The target is a pyridoxamine 5'-phosphate oxidase N-terminal domain-containing protein from the bacterial candidate phyla.

Target sequence: MALNKSEITKLLSKEQLVYIATVKQNGNPHIAPIWFVYHQGKIYFETDKTTVKFGNIKRHNRIALCFSGKPGYIIEGSVEWWVEKEAPVPFRKLLWEKYGKDMDDSYITEKTYIFEVIPEKEMSWHYAPGWD

Starting antibody Fv, numbered sequentially along each chain: VH: QVQLVQSGAEVKKPGASVKVSCKASGYTFTDGLMHWVRQAPGQGLEWMGRIIIEFDVTKYAPRLQDRVTMTRDTSTSTVYMELSSLRSEDTAVYYCARIAVPGDDYWGQGTTVTVSS VL: DVVMTQSPLSLPVTLGQPASISCKSSQSIVNHRGRTLLNWFQQRPGQSPRRLIYWLSNRDSGVPDRFSGSGSGTDFTLKISRVEAEDVGVYYCMQGLKGLYTFGQGTRLEIK

The predicted pose of the binder on its target:
């Protein structure tokens, strides 16, 4: 059973990891945990230019996201990105509001790129009763 | 040219408070954070806390969190550390430090605080 | 509360010989980006501390290449490949998980 908009908003507002899948140069999958923010109906995340996922995205702009919380939610699509100062959202503030308790200070001091998720396919479901 | 210049030595009685200042220059003060680290005579380094300057957000060592306060004044590029309810065990050299990863490793000259009855 | 435990606490070394300092954390200090949040500091007599190594194995600018950091799991090591007279001092490991920092007890390096 698919989630309604209210249920998706509630899920994306929770403090959780999301797992991002990207495609390596050899075609093999790459997966990594990331933090994200949900702002004005859009999903944003960050990574720096030295990461495997940044190289993969730059080469082949396709991603999938699997949200770790309940209920289930998967997005397939692409991204648009900026250097942090040019991003359309106050990402660092939003990230600290959501995850500040668990952040180490490298999330403040490292230079990074801000990514907006552009969904093309979404899948969602409820788990069996008693699993939440 | 990054410099961290601390206020001068202090002598205090048990039960008093001390406020040490750390004036920064040579960089954009609101970028990054400031640590406070102390060292009792003949002892190792003890992290006391840090402040993220732009957001005015602090975290303190759990052992000190009920007695330490860190503040900043962006108009003077100065960070303050105040320690209350002083004990003889608080006798130490107090350092401010800008320690960022990657990049910055700058320390103040240290401020000696002596707590004696 | 992450506890950092150093050994040895005192390390006499002959000039020109290697030195090795151990640091153990009470739990993982790897962040959500996969970085190991371990730093090494040197404090020469009468001086403020100076960082040598950040994120496990990265030397700071101006740190001689005779210093190297390594580790796996919760066990970390600072090595000096060839001790020089200027290396006398106390060495501290430090972790920074969740913006809460703790130092190890320190290892005093002295020339025999």
């Amino acid at each position: 059973m698919a989630l309604n908009k209210s249920e998706i908003t509630k899920l994306l507002s929770k403090e959780q990891l999301v797992y991002i899948a990207t495609v390596k140069q050899n075609g093999n999958p790459h997966i990594a945990p990331i933090w994200f923010v949900y702002h004005q109906g859009k999903i944003y995340f960050e990574t720096d230019k030295t990461t495997v996922k940044f190289g993969n995205i730059k080469r082949h702009n396709r991603i999938a996201l699997c949200f770790s919380g309940k209920p289930g939610y998967i997005i397939e699509g692409s991204v648009e990105w900026w250097v942090e100062k040019e991003a359309p959202v106050p990402f660092r503030k939003l990230l600290w509001e959501k995850y500040g308790k668990d952040m180490d200070d490298s999330y403040i001091t490292e230079k990074t790129y801000i990514f907006e998720v552009i969904p093309e396919k979404e899948m969602s479901w409820h788990y069996a009763p008693g699993w939440d | 040219q990054v410099q961290l210049v601390q206020s001068g030595a202090e002598v205090k009685k048990p039960g008093a408070s001390v406020k040490v200042s750390c004036k920064a220059s040579g960089y954009t003060f609101t970028d990054g954070l400031m640590h406070w680290v102390r060292q009792a005579p003949g002892q190792g380094l003890e992290w006391m806390g840090r402040i993220i300057i732009e957001f005015d957000v602090t975290k303190y060592a759990p052992r000190l969190q009920d007695r330490v306060t860190m503040t900043r004044d962006t108009s003077t590029s100065t960070v303050y550390m105040e320690l209350s309810s002083l004990r003889s065990e608080d006798t130490a050299v107090y350092y401010c430090a800008r320690i960022a990863v990657p990049g910055d490793d700058y320390w103040g000259q240290g401020t000696t605080v002596t707590v004696s009855s | 509360d992450v506890v950092m435990t150093q050994s040895p606490l005192s390390l006499p070394v002959t000039l020109g010989q290697p030195a090795s300092i151990s640091c153990k954390s009470s739990q993982s200090i790897v962040n959500h980006r996969g970085r190991t949040l371990l730093n090494w500091f040197q404090q020469r007599p009468g001086q403020s501390p100076r960082r040598l190594i950040y994120w496990l194995s990265n030397r700071d600018s101006g740190v001689p290449d005779r210093f190297s950091g390594s580790g796996s799991g919760t066990d970390f090591t600072l090595k000096i490949s060839r001790v020089e007279a200027e290396d006398v001092g106390v060495y501290y490991c430090m972790q920074g998980l969740k913006g809460l920092y703790t130092f190890g007890q320190g290892t005093r390096l002295e020339i025999k």

All structures and binding outcomes described here are computed, not measured.

## Design 1: VH D31E

VH D31, in CDR-H1, has no stable contact with the target. Changing it to glutamate leaves predicted affinity about the same. The longer side chain finds no partner either, and the starting antibody remains the current lead.

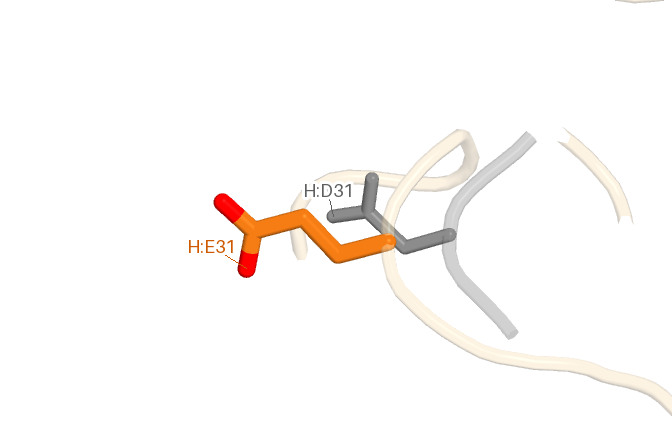
VH D31E, with the old side chain gray and the new one orange; target residues, blue in other close-ups, are too distant to appear. The close-ups each come from a single predicted structure, whose polar contacts are dashed; the description keeps to bonds found in a majority of the models.

## Design 2: VL G99R

This change adds a side chain to VL G99 in CDR-L3, whose backbone hydrogen-bonds to that of target M103. Predicted affinity is lower, so glycine stays. The arginine lies against target W96 and K101 and bonds to the backbones of G100 and M103, but the VL K98 salt bridge to target D102 and the VH V101 bond to target T109 disappear. Making room for arginine may unsettle the wider interface.

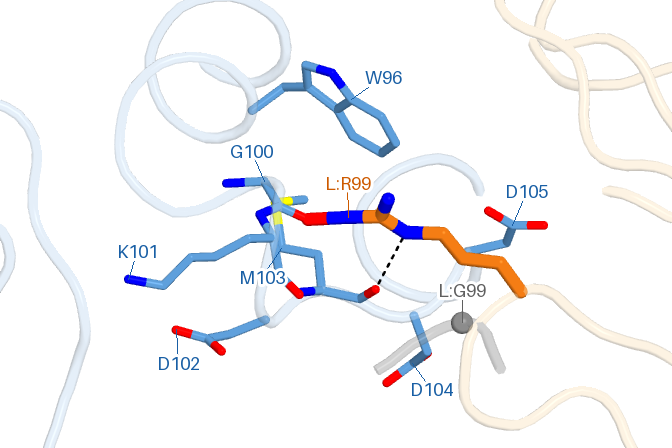
VL G99R with target W96 and G100 through D105.

## Design 3: VL N31D

In CDR-L1, VL N31 rests against target D104 and hydrogen-bonds to both D104 and S106. With aspartate here, predicted affinity is lower, and the change is dropped. The complex cannot be modelled reliably, so the new contacts are unknown. Repulsion from target D104 and loss of the amide's hydrogen-bond donor are plausible causes.

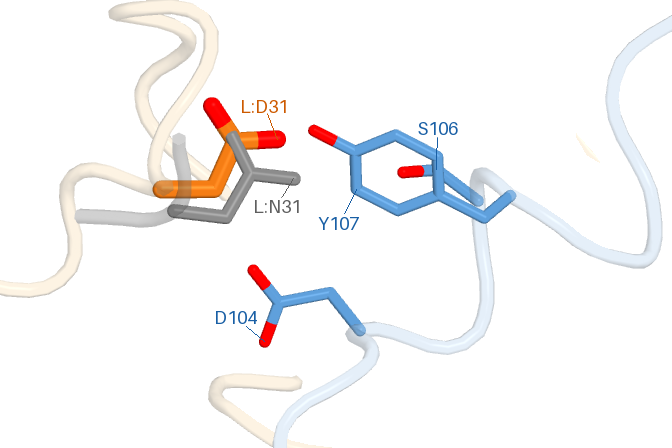
VL N31D with target D104, S106 and Y107.

## Design 4: VH V101P

Proline replaces VH V101, a CDR-H3 residue whose backbone hydrogen-bonds to target T109. Predicted affinity is higher, and this design becomes the current lead. The bond survives, while VH P102 gains contact with target T109, and VL R33 and W55 with target S106. VH F55 loses touch with target I108. Proline restricts the backbone and may hold the loop in a shape that suits this surface.

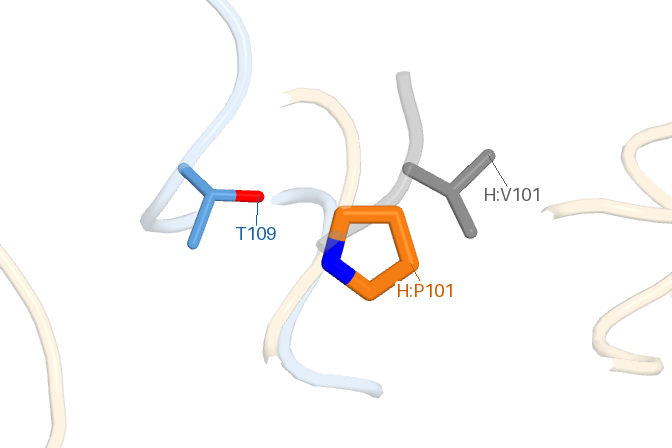
VH V101P beside target T109.

## Design 5: VH F55Q

VH F55 in CDR-H2 lies against target R92 and K93 in the current lead. Glutamine makes little difference to predicted affinity and is not kept. It has no lasting contact of its own, which suggests that the ring's contacts contribute little.

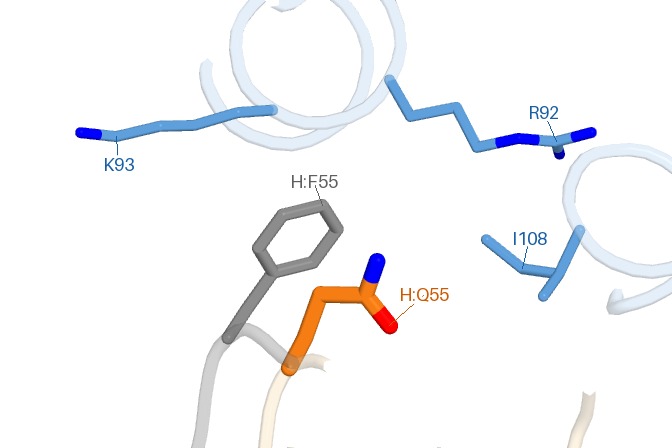
VH F55Q with target R92, K93 and I108.

## Design 6: VH V57I

Also in CDR-H2, VH V57 touches target W96. When it is enlarged to isoleucine, predicted affinity holds level and the current lead stands. Isoleucine meets the same tryptophan, apparently gaining nothing from its extra carbon.

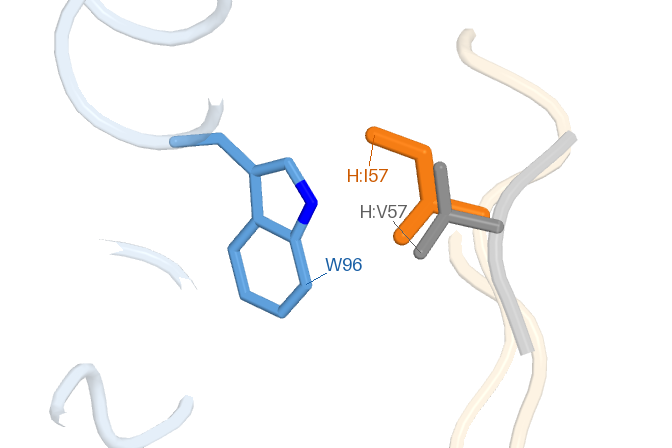
VH V57I beside target W96.

## Design 7: VL R35K

Lysine replaces VL R35 of CDR-L1, which forms a salt bridge with target E110. Predicted affinity is essentially unchanged, and arginine is retained. Lysine preserves the bridge, so either positive side chain seems adequate. New contacts from VH L33 to target I108 and VH H35 to target D105 bring no evident benefit.

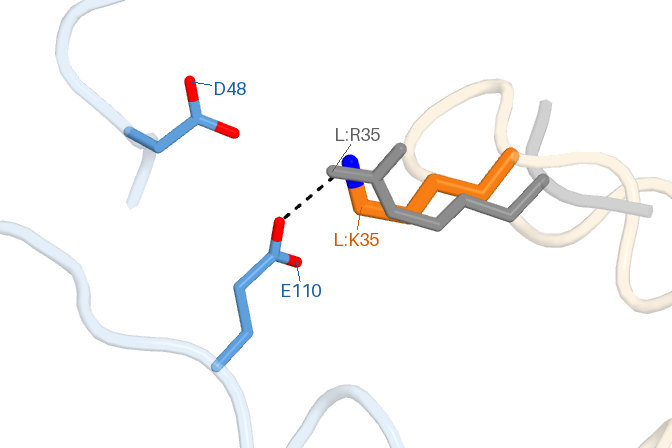
VL R35K with target D48 and E110.

## Design 8: VL H32F

VL H32, which sits against target W35 from CDR-L1, becomes phenylalanine. The design has higher predicted affinity and takes over as the current lead. The new ring contacts target L17, P33 and I34 as well as W35. This hydrophobic patch probably suits a larger, nonpolar ring better than polar histidine.

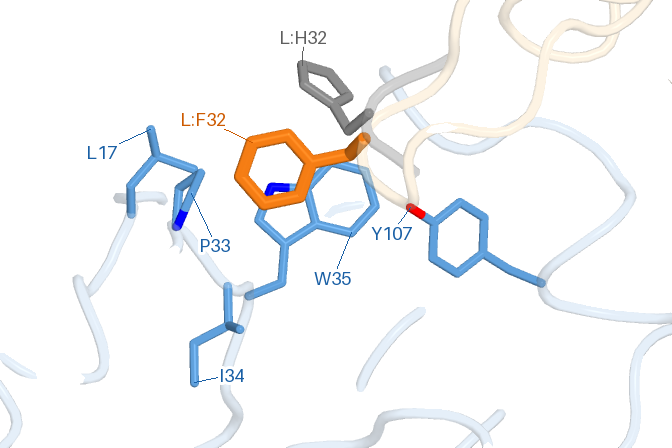
VL H32F with target L17, P33, I34, W35 and Y107.

## Design 9: VH F55L

VH F55, now touching target K93 and W96, is changed to leucine. Predicted affinity stays about where it was, and the change is not carried forward. Leucine reaches both residues, so an aromatic ring appears unnecessary here.

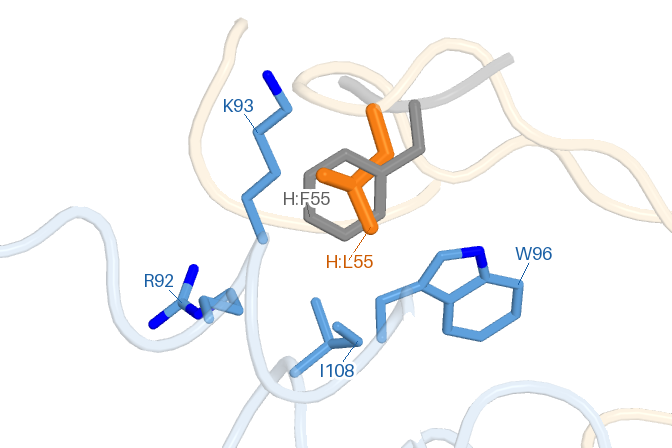
VH F55L with target R92, K93, W96 and I108.

## Design 10: VL R33Y

VL R33 in CDR-L1 forms salt bridges with target E46 and E110, bonds to the S106 backbone, and both rests on and hydrogen-bonds to Y107. Tyrosine in its place gives lower predicted affinity and is set aside. It stays against target Y107 and hydrogen-bonds to E46, but both salt bridges go, as does one between VL R35 and target D48. A neutral ring is probably a poor substitute for positive charge among these acids.

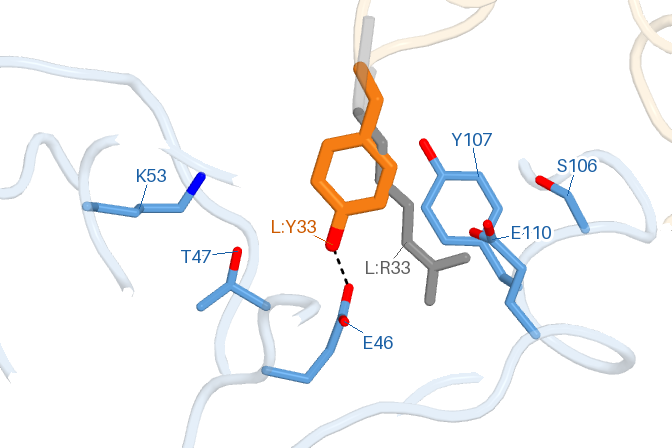
VL R33Y with target residues including E46, S106, Y107 and E110.

## Design 11: VL N31H

Histidine is tried at VL N31, the hydrogen-bond partner of target D104 and S106. Predicted affinity is far lower, so asparagine stays. Histidine still touches target D104 but makes neither bond. VL R33 also loses its bond to target S106, and VL R35 its bridge to target D48. Together with VL N31D, this suggests a need for both the size and the bonding pattern of a small, neutral amide.

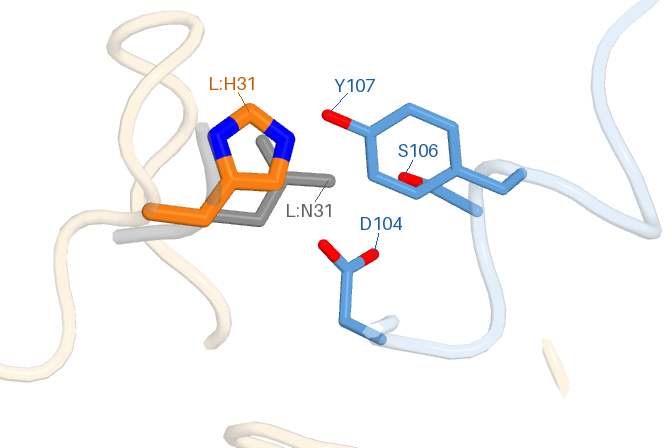
VL N31H with target D104, S106 and Y107.

## Design 12: VL F32A

This change removes the VL F32 ring that covers target L17, P33, I34 and W35. The result is lower predicted affinity, and phenylalanine is kept. Alanine leaves the patch and only grazes target Y107, while contacts from VL R35 to target D48 and VL K98 to target D102 are also lost. This supports the idea that covering the hydrophobic patch matters.

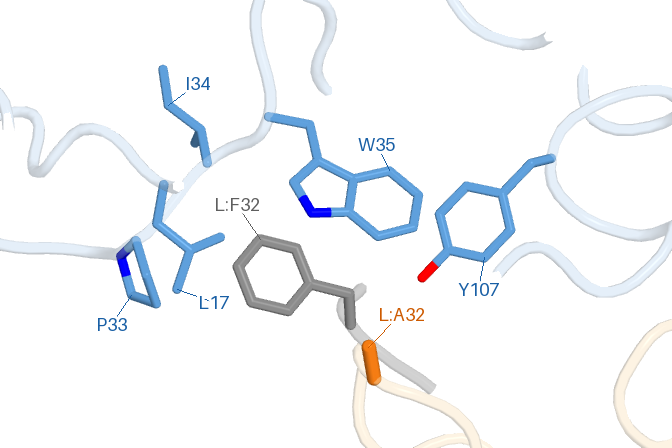
VL F32A with target L17, P33, I34, W35 and Y107.

## Design 13: VH F55Y

Tyrosine adds a hydroxyl to VH F55, which lies against target K93 and W96. Predicted affinity is similar, leaving the current lead in place. The ring now meets target R92, and VH K59 gains a bond to the backbone of target G100. With glutamine and leucine also tolerated, the position looks permissive.

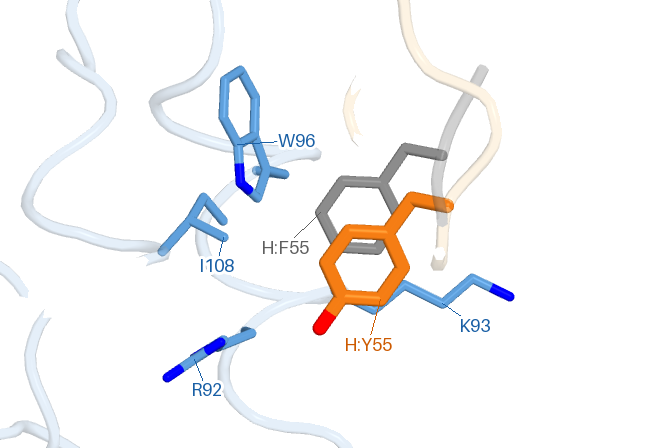
VH F55Y with target R92, K93, W96 and I108.

## Design 14: VL R33F

Phenylalanine replaces VL R33, the partner of target E46, E110, S106 and Y107. Predicted affinity comes out lower, and the change is discarded. In a shifted pose, the ring contacts target L17, P33, I34, W35 and Y107. The arginine's salt bridges are gone, along with the VL N31 bond to target S106 and the VL R35 bridge to target D48. Extra hydrophobic contact apparently cannot repay these polar losses.

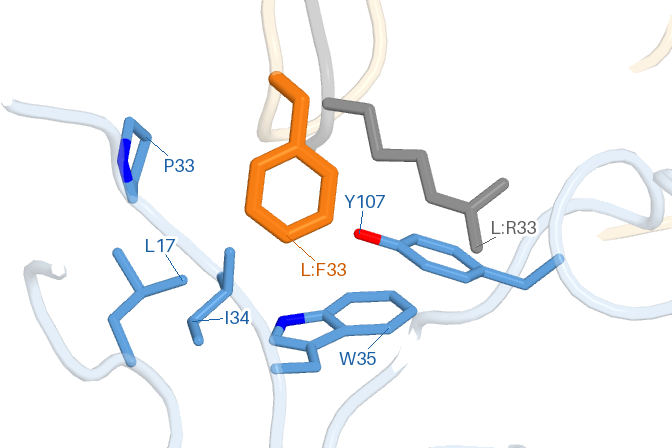
VL R33F, with the old binder overlaid on the new pose, beside target L17, P33, I34, W35 and Y107.

## Design 15: VL R33H

Here VL R33, with its bridges to target E46 and E110, becomes histidine. Arginine is retained because predicted affinity is lower. Histidine hydrogen-bonds to target E46 and keeps the Y107 contacts, but forms no salt bridge. Shorter and mostly uncharged, it probably falls short for the same reason as tyrosine and phenylalanine.

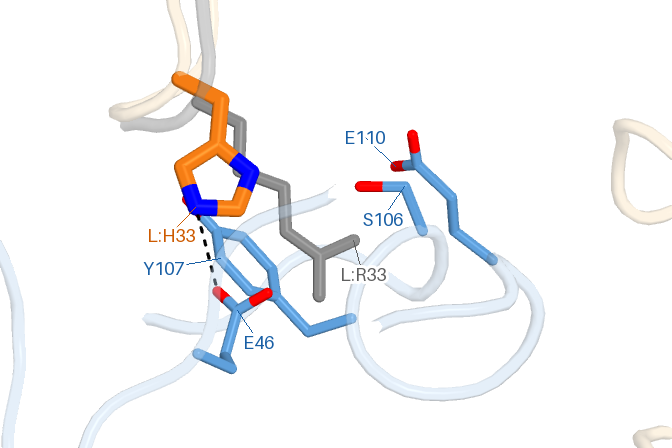
VL R33H with target E46, S106, Y107 and E110.

## Design 16: VH V57A

VH V57, in contact with target W96, is trimmed to alanine. Predicted affinity is higher, making this the current lead. Alanine still touches the tryptophan, and target D105 gains a hydrogen bond from VH H35 and contact with VH A100. A smaller side chain may let VH settle more closely than valine or isoleucine does. The VH H35 bond also appears in design 7 without benefit, so it is unlikely to be the whole explanation.

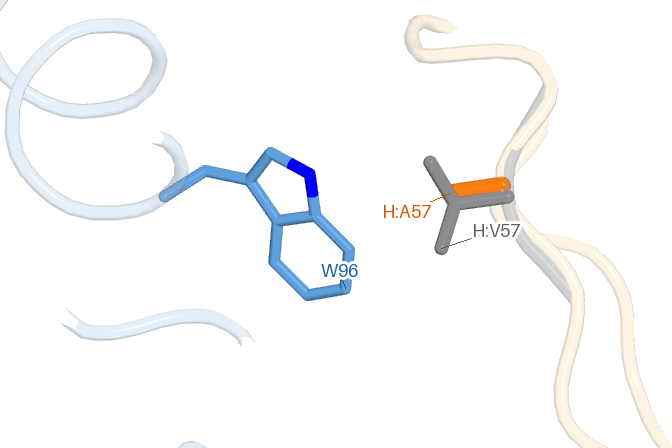
VH V57A beside target W96.

## What the predictions favor

The best design combines VH V101P/V57A with VL H32F. Its predicted affinity is far higher than that of the starting antibody, and its interface is modelled with confidence.

Final sequence: VH: QVQLVQSGAEVKKPGASVKVSCKASGYTFTDGLMHWVRQAPGQGLEWMGRIIIEFDATKYAPRLQDRVTMTRDTSTSTVYMELSSLRSEDTAVYYCARIAPPGDDYWGQGTTVTVSS VL: DVVMTQSPLSLPVTLGQPASISCKSSQSIVNFRGRTLLNWFQQRPGQSPRRLIYWLSNRDSGVPDRFSGSGSGTDFTLKISRVEAEDVGVYYCMQGLKGLYTFGQGTRLEIK

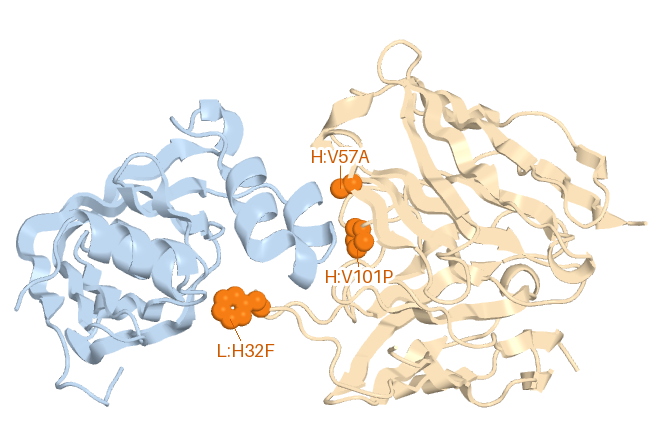
The final complex, with the target pale blue, the binder pale orange and the side chains changed from the start as orange spheres.

The clearest preferences lie in CDR-L1. The predictions favor asparagine at VL 31 to hydrogen-bond with target D104 and S106, and a nonpolar ring at VL 32 to cover target L17, P33, I34 and W35. They favor arginine at VL 33 to pair with target E46 and E110, while either arginine or lysine serves at VL 35.

On the VH side, they favor proline at 101, beside target T109, and a small residue at 57, against target W96. VH L33, H35, R50 and A100 and VL Y101 surround target D105, although no design tests them directly. VH 31 and 55 tolerate the changes tried but offer no predicted gain.

The changes to avoid, on these predictions, are an acid or a ring at VL 31, loss of the ring at VL 32, neutral rings in place of VL R33, and a bulky arginine at VL G99. New contacts do not appear to compensate for breaking the existing salt bridges and hydrogen bonds to this acidic surface.